Tuning an antibody against the flagellar chaperone FliS

The antibody covered a helical surface of FliS, a flagellar secretion chaperone from Oscillospiraceae, where nonpolar patches lay among charged side chains. Every structure and binding outcome here came from computation, and none was measured.

Target sequence: MAASNPYNNYKEQAIMTMTPGELIIVLYEECIKMLNHAVFYIEEKNDLDEADKAIRKAQRIIHYLDGILDYKYEIASNLHMLYDYFIRTLVQANIRKRVEVLKPIIPMLSELKDSFQQAEKKVHMK

Starting antibody variable domains: VH: EVQLVESGGGLVQPKGSLKLSCAASGFTFSDYYMNWVRQAPGKGLEWVARIYDKTDYYVTYYADSVKDRFTISRDDSQSMLYLQMNNLKTEDTAMYYCVRGYFDYWGQGTSVTVSS VL: DIQMTQSPASLSASVGETVTITCRASGNILYTFAWFQQKQGKSPQLLVYNADDLADGVPSRFSGSGSGTQYSLKINSLQPEDFGSYYCQHYFLLPYTFGGGTKLEIK

The two are predicted to dock like this:
């Protein structure tokens, strides 16, 4: 089996009925959640093992998003460059547990999620 | 009802410093991202800096042309946005606008002239 | 970085005419696109956001359209108050960039 959807263990039925656009939005939401958990574990709990787990889960989500890019669309290469930047940045952040490196990624993912939500609405409502 | 009022512009020499302020009213300032946008005389618009809200850790971003010289900051308790401008250049001469989140409300601007 | 190419740079038209201004992004921006009007001596004002949603208080003679990399602003039945400069903008990925502007002059 190729790389699994990161939700296979818990939400497989809901994920299997989503549109590709809905799946992307859910994956952005989960990635943001994991990065916020990592910031919390580092700043509030000093629990570097839980922070490492959260960062690695965020990386798996971004790797999955990168792997499903459809290169017949011009946006795919732009998204690949951004996902590659996120993955490299998260590796550096995880090595040193530097929240200053993690935090900038969070609003970028939030704005990407919002953009895909708006695009999904316009495709389905038009 | 939404108002954004910039201040602190003026004439300054190259390599000098200036701090711009923006007083916000008519909305819950702490819920919004904020920007600075500038316009050189007779030219188009250039985004300068953005600051996120508390939920997004007050993260800041800058245009390459101002990075390491300008600092955007905010005081949510006083509903104030700031732009500290250091090591100013003649190219920084512009009208500076305080702009809400996704560019829906603009202040009237404050003029900055960098000249010998 | 995504660049915006706006055309035309200037446009002369009569009251009552319909005009169209276009903007091309160097990459797909997923409808995260806006139009602004700037009258001489004033700050810019938002006209259209998310490609085709009118901002509050904007007359219905303004309309936006487009997707992907190509976007347009249409002004039906030009009024005297519509003269000024128009700017397109994307807000998909930082840095945000504006088009070079279109100066709309009355004939």
């Amino acid at each position: 089996m190729a790389a699994s959807n990161p939700y296979n263990n818990y939400k497989e039925q809901a994920i299997m009925t989503m549109t590709p656009g809905e799946l992307i939005i859910v994956l952005y939401e989960e990635c943001i959640k994991m990065l916020n958990h990592a910031v919390f574990y580092i700043e509030e709990k000093n629990d570097l093992d839980e922070a490492d787990k959260a960062i690695r889960k965020a990386q798996r989500i971004i790797h999955y998003l990168d792997g499903i890019l459809d290169y017949k669309y011009e946006i795919a290469s732009n998204l690949h460059m951004l996902y590659d930047y996120f993955i490299r940045t998260l590796v550096q952040a995880n090595i040193r547990k530097r929240v200053e490196v993690l935090k900038p990624i969070i609003p970028m993912l939030s704005e990407l999620k919002d953009s895909f939500q708006q695009a999904e609405k316009k495709v389905h409502m038009k | 009802e939404v108002q954004l009022v910039e201040s602190g512009g003026g004439l300054v020499q190259p390599k000098g410093s200036l701090k711009l302020s923006c007083a916000a009213s008519g909305f819950t300032f702490s819920d919004y991202y904020m920007n600075w946008v500038r316009q050189a005389p007779g030219k188009g618009l250039e985004w300068v800096a953005r600051i996120y809200d508390k939920t997004d850790y007050y993260v800041t971003y800058y245009a390459d042309s101002v990075k390491d010289r300008f600092t955007i900051s905010r005081d949510d308790s006083q509903s104030m946005l700031y732009l500290q401008m250091n090591n100013l250049k003649t190219e920084d001469t512009a009208m500076y606008y305080c702009v809400r989140g996704y560019f829906d409300y603009w202040g009237q601007g404050t003029s900055v002239t960098v000249s010998s | 970085d995504i660049q915006m190419t706006q055309s035309p740079a200037s446009l002369s038209a009569s009251v009552g005419e319909t005009v169209t201004i276009t903007c091309r992004a160097s990459g797909n921006i997923l409808y995260t696109f806006a139009w602004f009007q700037q009258k001489q001596g004033k700050s810019p004002q938002l006209l259209v956001y998310n490609a085709d949603d009118l901002a509050d208080g904007v007359p219905s003679r303004f309309s936006g359209s487009g997707s992907g990399t190509q976007y347009s602003l249409k002004i039906n039945s030009l009024q005297p108050e519509d003269f000024g400069s128009y700017y397109c903008q994307h807000y998909f990925l930082l840095p945000y960039t504006f088009g070079g502007g279109t100066k709309l002059e009355i004939k």

Residues were numbered sequentially along each chain, without an antibody numbering scheme. The heavy chain lay mainly over target K103 to E111, and the light chain over target I75 and L112 to K122. Each step mutated the template, meaning the best design so far, and was compared with it.

In step 1, adding heavy-chain Y33T with light-chain L30G and T32I was predicted to make binding much weaker. Light-chain L30 had packed against target I75, F116 and A119, and light-chain T32 against target S115, while heavy-chain Y33 only grazed target E111. The variant could not be placed reliably on the target. Removing the leucine side chain plausibly emptied a nonpolar patch, but the three mutations were not separated.

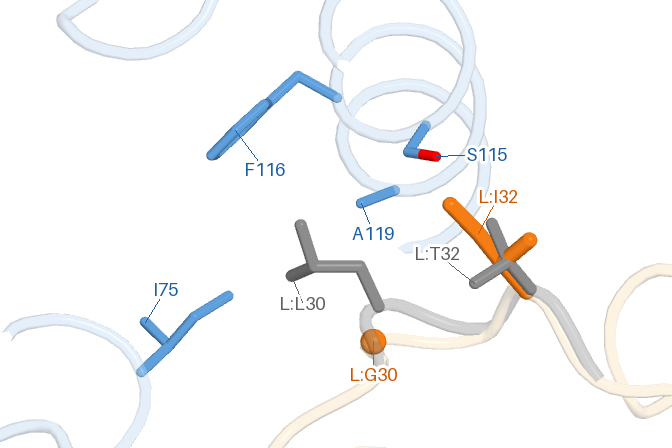
Light-chain L30G and T32I overlaid on the template's pose near target I75, S115, F116 and A119, with old side chains gray, new ones orange and target residues blue. Throughout, dashed lines are the polar contacts of just the one model drawn; the description keeps to bonds found in a majority of the models.

Step 2 tried heavy-chain Y52K, and predicted affinity fell far below the template's. The tyrosine had rested against target P107 and E111 and donated a hydrogen bond to the glutamate. Lysine might have paired with that acid, yet no dependable binding pose emerged, suggesting that a flexible cation was a poor substitute for the ring and its hydroxyl.

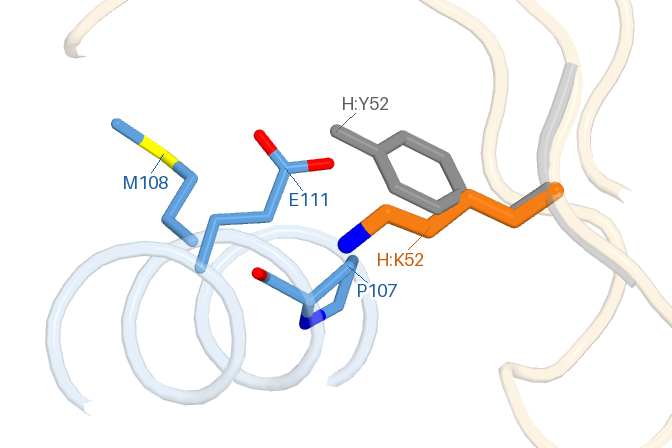
Heavy-chain Y52K overlaid on the template's pose, with target P107, M108 and E111.

In the heavy-chain Y102R variant of step 3, the modelled association was about as strong as the template's. Tyrosine had packed against and hydrogen-bonded to target E111, whereas arginine formed a salt bridge with target D114. One polar contact apparently compensated for the other, and the template was kept.

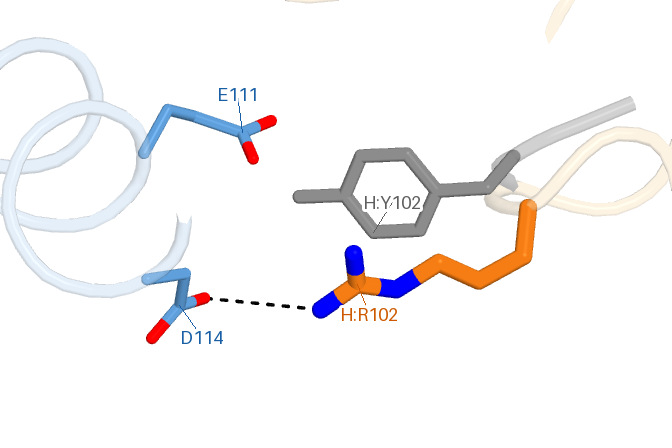
Heavy-chain Y102R with target E111 and D114.

The light-chain T32N variant of step 4 was expected to bind about as well as the template. Asparagine preserved threonine's packing on target S115 and added a hydrogen bond to it, while light-chain N50 gained one to target Q118. Such bonds may only repay the cost of displacing water from polar groups. The mutation was not retained.

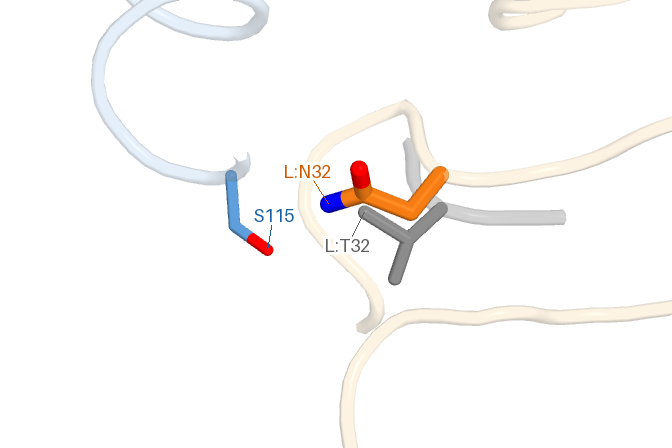
Light-chain T32N beside target S115.

In step 5, introducing light-chain D52I, F92Y and L93F was predicted to weaken binding greatly. Light-chain D52 had formed salt bridges with target K122 and K126. Light-chain F92 had packed against target I75, L112 and S115, and light-chain L93 against target L112. The variant's position was uncertain. Lost charge pairing or crowding of the nonpolar patch could each have been responsible.

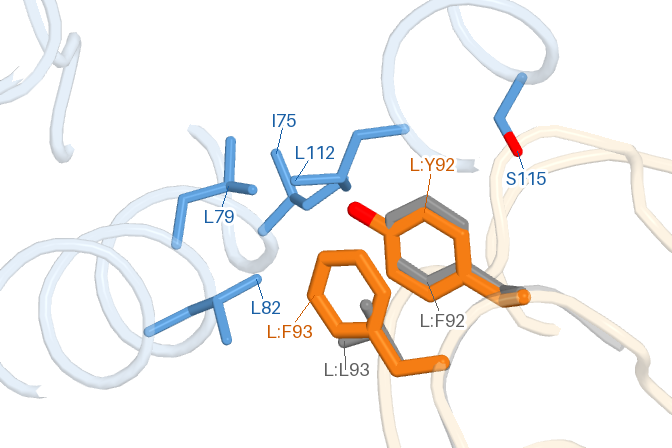
Light-chain F92Y and L93F overlaid on the template's pose, with target I75, L79, L82, L112 and S115.

Step 6 made light-chain D53Q, and computed affinity dropped sharply relative to the template. The aspartate had formed a salt bridge with target K122, and with glutamine there was no trustworthy pose. Glutamine is polar but longer and uncharged, so this lone mutation suggested that the short acidic side chain mattered.

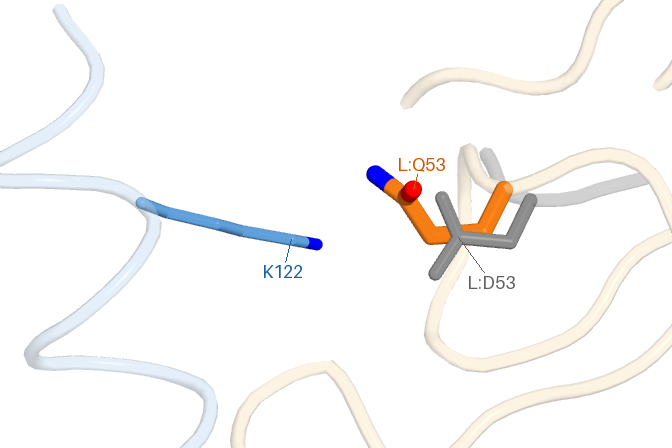
Light-chain D53Q beside target K122.

With heavy-chain Y52M and Y102R plus light-chain D52Y in step 7, the modelled association was far weaker than the template's. Both heavy-chain tyrosines had hydrogen-bonded to target E111, and the light-chain aspartate had paired with target K122 and K126. No reliable pose showed what replaced these contacts. Since Y102R alone had been tolerated, suspicion fell on the other two mutations, singly or together.

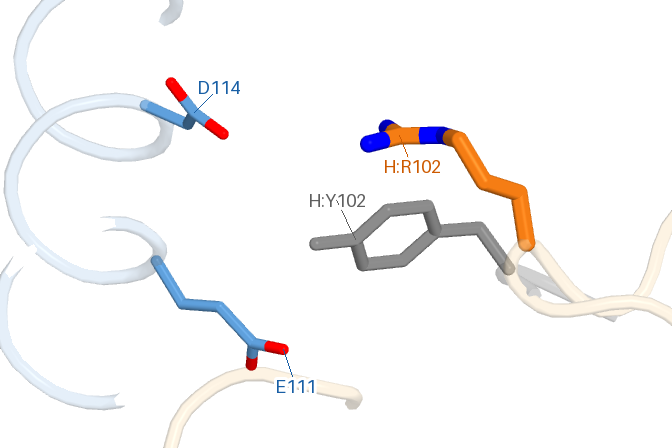
Heavy-chain Y102R overlaid on the template's pose, with target E111 and D114.

The heavy-chain D56Y variant of step 8 was predicted to bind more tightly than the template. Aspartate at this position in the second heavy-chain binding loop had touched only target P107. Tyrosine packed against target I106, P107 and S110 and hydrogen-bonded to the serine. Its ring probably suited this largely nonpolar surface better than a carboxylate, while still offering a polar tip. This variant became the template.

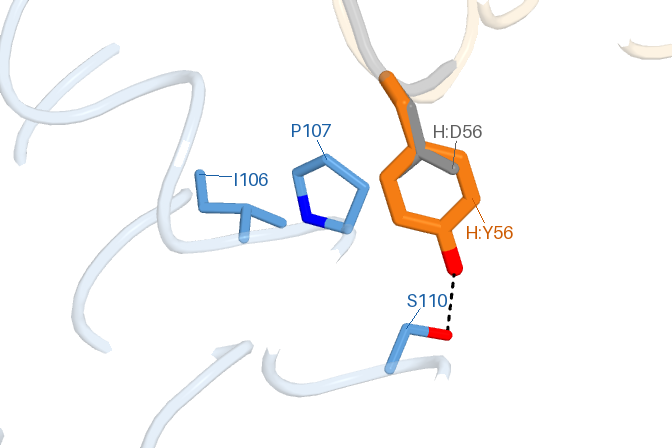
Heavy-chain D56Y with target I106, P107 and S110.

In step 9, adding light-chain Y31F made essentially no difference to predicted binding. Phenylalanine lay against target A119 and K122 just as tyrosine had, which suggested that the ring did the work and the hydroxyl was dispensable. The template stayed unchanged.

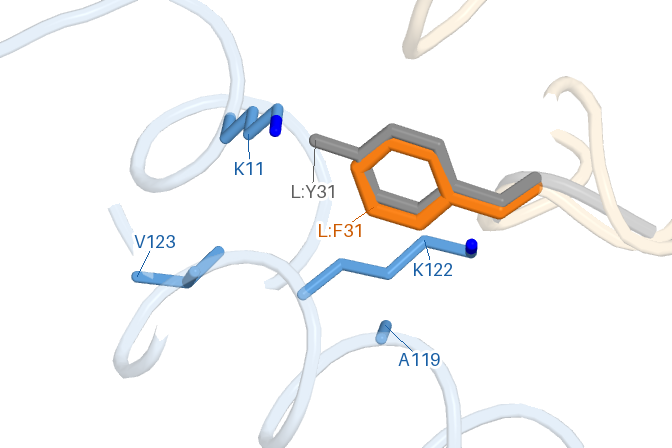
Light-chain Y31F with target K11, A119, K122 and V123.

Step 10 tested heavy-chain R50K, and computed affinity roughly matched the template's. Lysine maintained the salt bridge that arginine had made with target E111, so either cation seemed adequate. Nearby, heavy-chain Y102 lost its hydrogen bond to the same glutamate without an evident penalty. Arginine remained in the template.

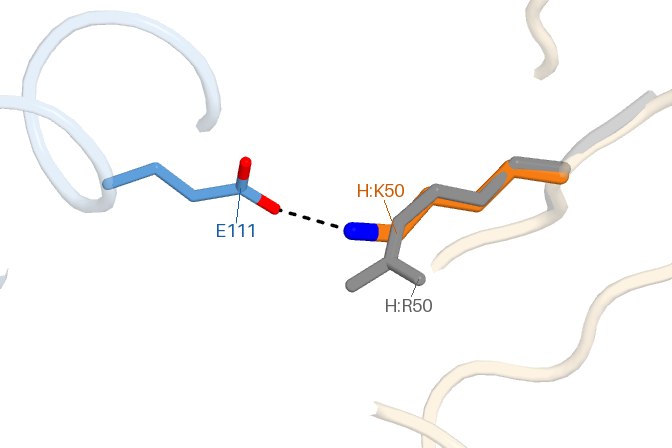
Heavy-chain R50K beside target E111.

In step 11, with heavy-chain Y33H and Y102K and light-chain Y31F, the modelled association was stronger than the template's. Heavy-chain position 33 had no steady target contact before or after, heavy-chain K102 gave up the tyrosine's hydrogen bond to target E111 without finding a lasting partner, and light-chain F31 still packed on target A119 and K122. These contacts did not explain the gain. Y31F alone had been neutral, and neither heavy-chain mutation was tested by itself. All three were carried into the new template.

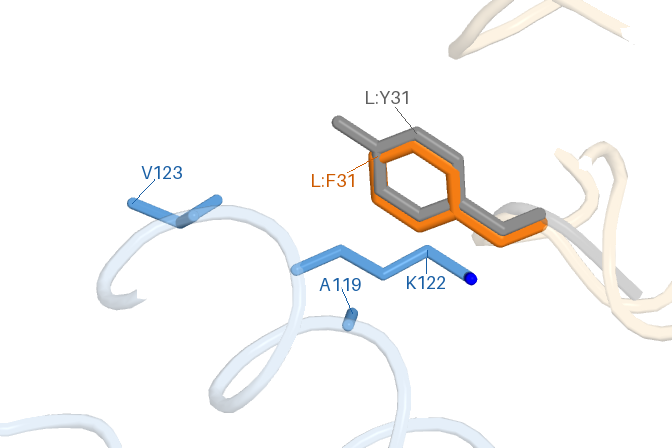
Light-chain Y31F with target A119, K122 and V123.

The heavy-chain Y52D variant of step 12 was expected to bind far less tightly than the template. It gave up the tyrosine's packing on target P107 and E111 and its hydrogen bond to the latter, and no convincing pose was found. Repulsion from the glutamate may have contributed, but lysine had also fared badly here, making loss of the tyrosine itself the simpler explanation.

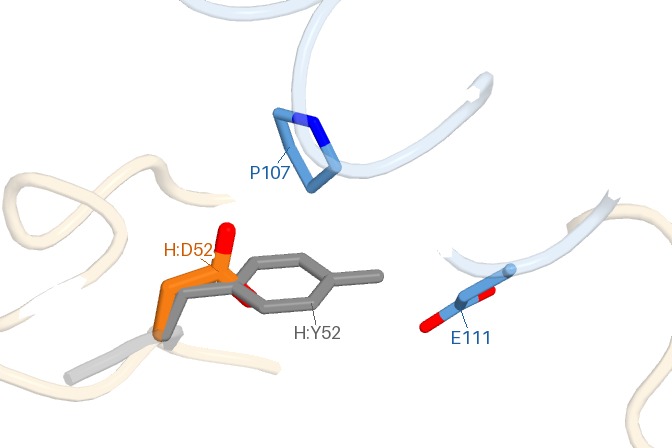
Heavy-chain Y52D overlaid on the template's pose, with target P107 and E111.

In step 13, combining heavy-chain Y57N with light-chain N50T and D53S was predicted to make binding much weaker. Heavy-chain Y57 had hydrogen-bonded to target N36 and packed against target V39, K103 and I106. Light-chain N50 had touched target Q118 and made a backbone hydrogen bond with target K122, the salt-bridge partner of light-chain D53. The variant had no well-defined pose. Losing that aspartate echoed step 6, although the missing ring or the altered light-chain position 50 could also have mattered.

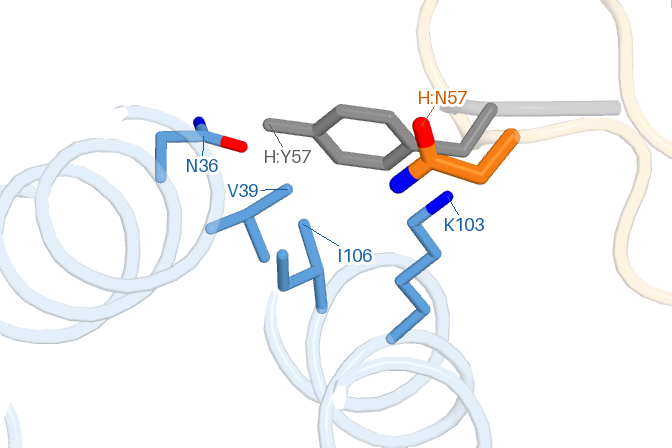
Heavy-chain Y57N with target N36, V39, K103 and I106.

Step 14 brought together heavy-chain Y56E and Y57N and light-chain L30G, and predicted affinity fell steeply from the template's. The two tyrosines had covered target V39, K103, I106, P107 and S110, with hydrogen bonds to target S110 and N36. The leucine had packed against target I75, S115, F116 and A119. The variant could not be positioned reliably, plausibly because both chains shed nonpolar surface, though no single mutation could be blamed.

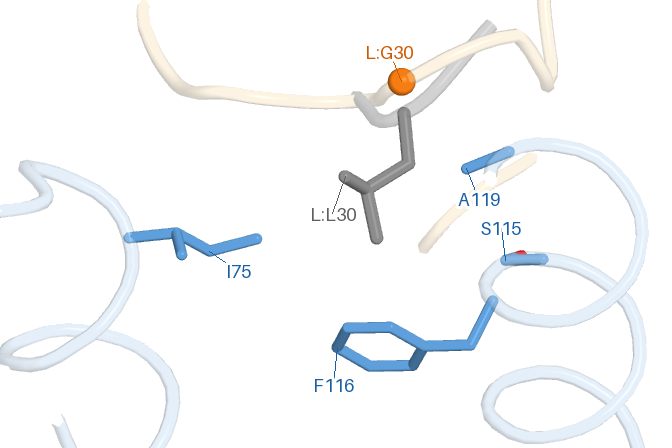
Light-chain L30G overlaid on the template's pose, with target I75, S115, F116 and A119.

The best design overall was the template from step 11, carrying heavy-chain Y33H, D56Y and Y102K and light-chain Y31F. It was predicted to bind more tightly than the starting antibody, with a confidently modelled interface.

Final sequences: VH: EVQLVESGGGLVQPKGSLKLSCAASGFTFSDYHMNWVRQAPGKGLEWVARIYDKTYYYVTYYADSVKDRFTISRDDSQSMLYLQMNNLKTEDTAMYYCVRGKFDYWGQGTSVTVSS VL: DIQMTQSPASLSASVGETVTITCRASGNILFTFAWFQQKQGKSPQLLVYNADDLADGVPSRFSGSGSGTQYSLKINSLQPEDFGSYYCQHYFLLPYTFGGGTKLEIK

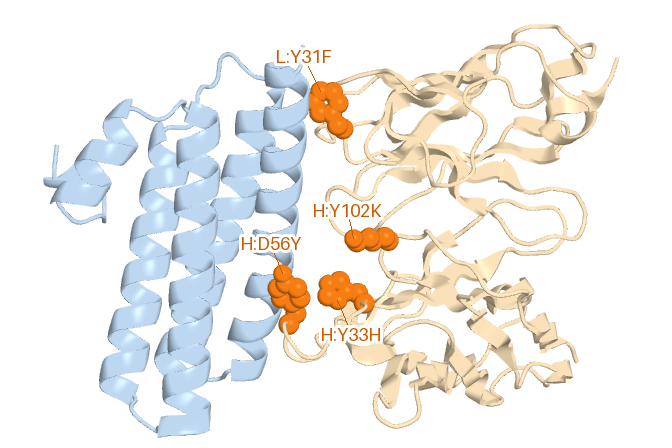
The whole final complex, with the target pale blue, the antibody pale orange and side chains that differ from the start as orange spheres.

On the heavy-chain side, the predictions favored tyrosines that combined packing with hydrogen bonding: Y52 at target P107 and E111, Y56 at target I106, P107 and S110, and, on less direct evidence, Y57 at target N36, V39 and K103. Target E111 was met by either arginine or lysine at heavy-chain position 50, and its hydrogen bond from heavy-chain Y102 was expendable. Heavy-chain V59 and Y61 and light-chain Y96 also contacted the target but were never varied.

On the light-chain side, the predictions favored an acid at position 53 facing target K122, and accepted either tyrosine or phenylalanine at position 31. They also supported keeping light-chain D52 beside that lysine, and light-chain L30, F92 and L93 over the nonpolar surface of target I75, L112 and F116, although these were only mutated in combinations. The changes to avoid were charged replacements for heavy-chain Y52, removal of the acids near target K122 and, more tentatively, trimming the large side chains that covered the nonpolar patches.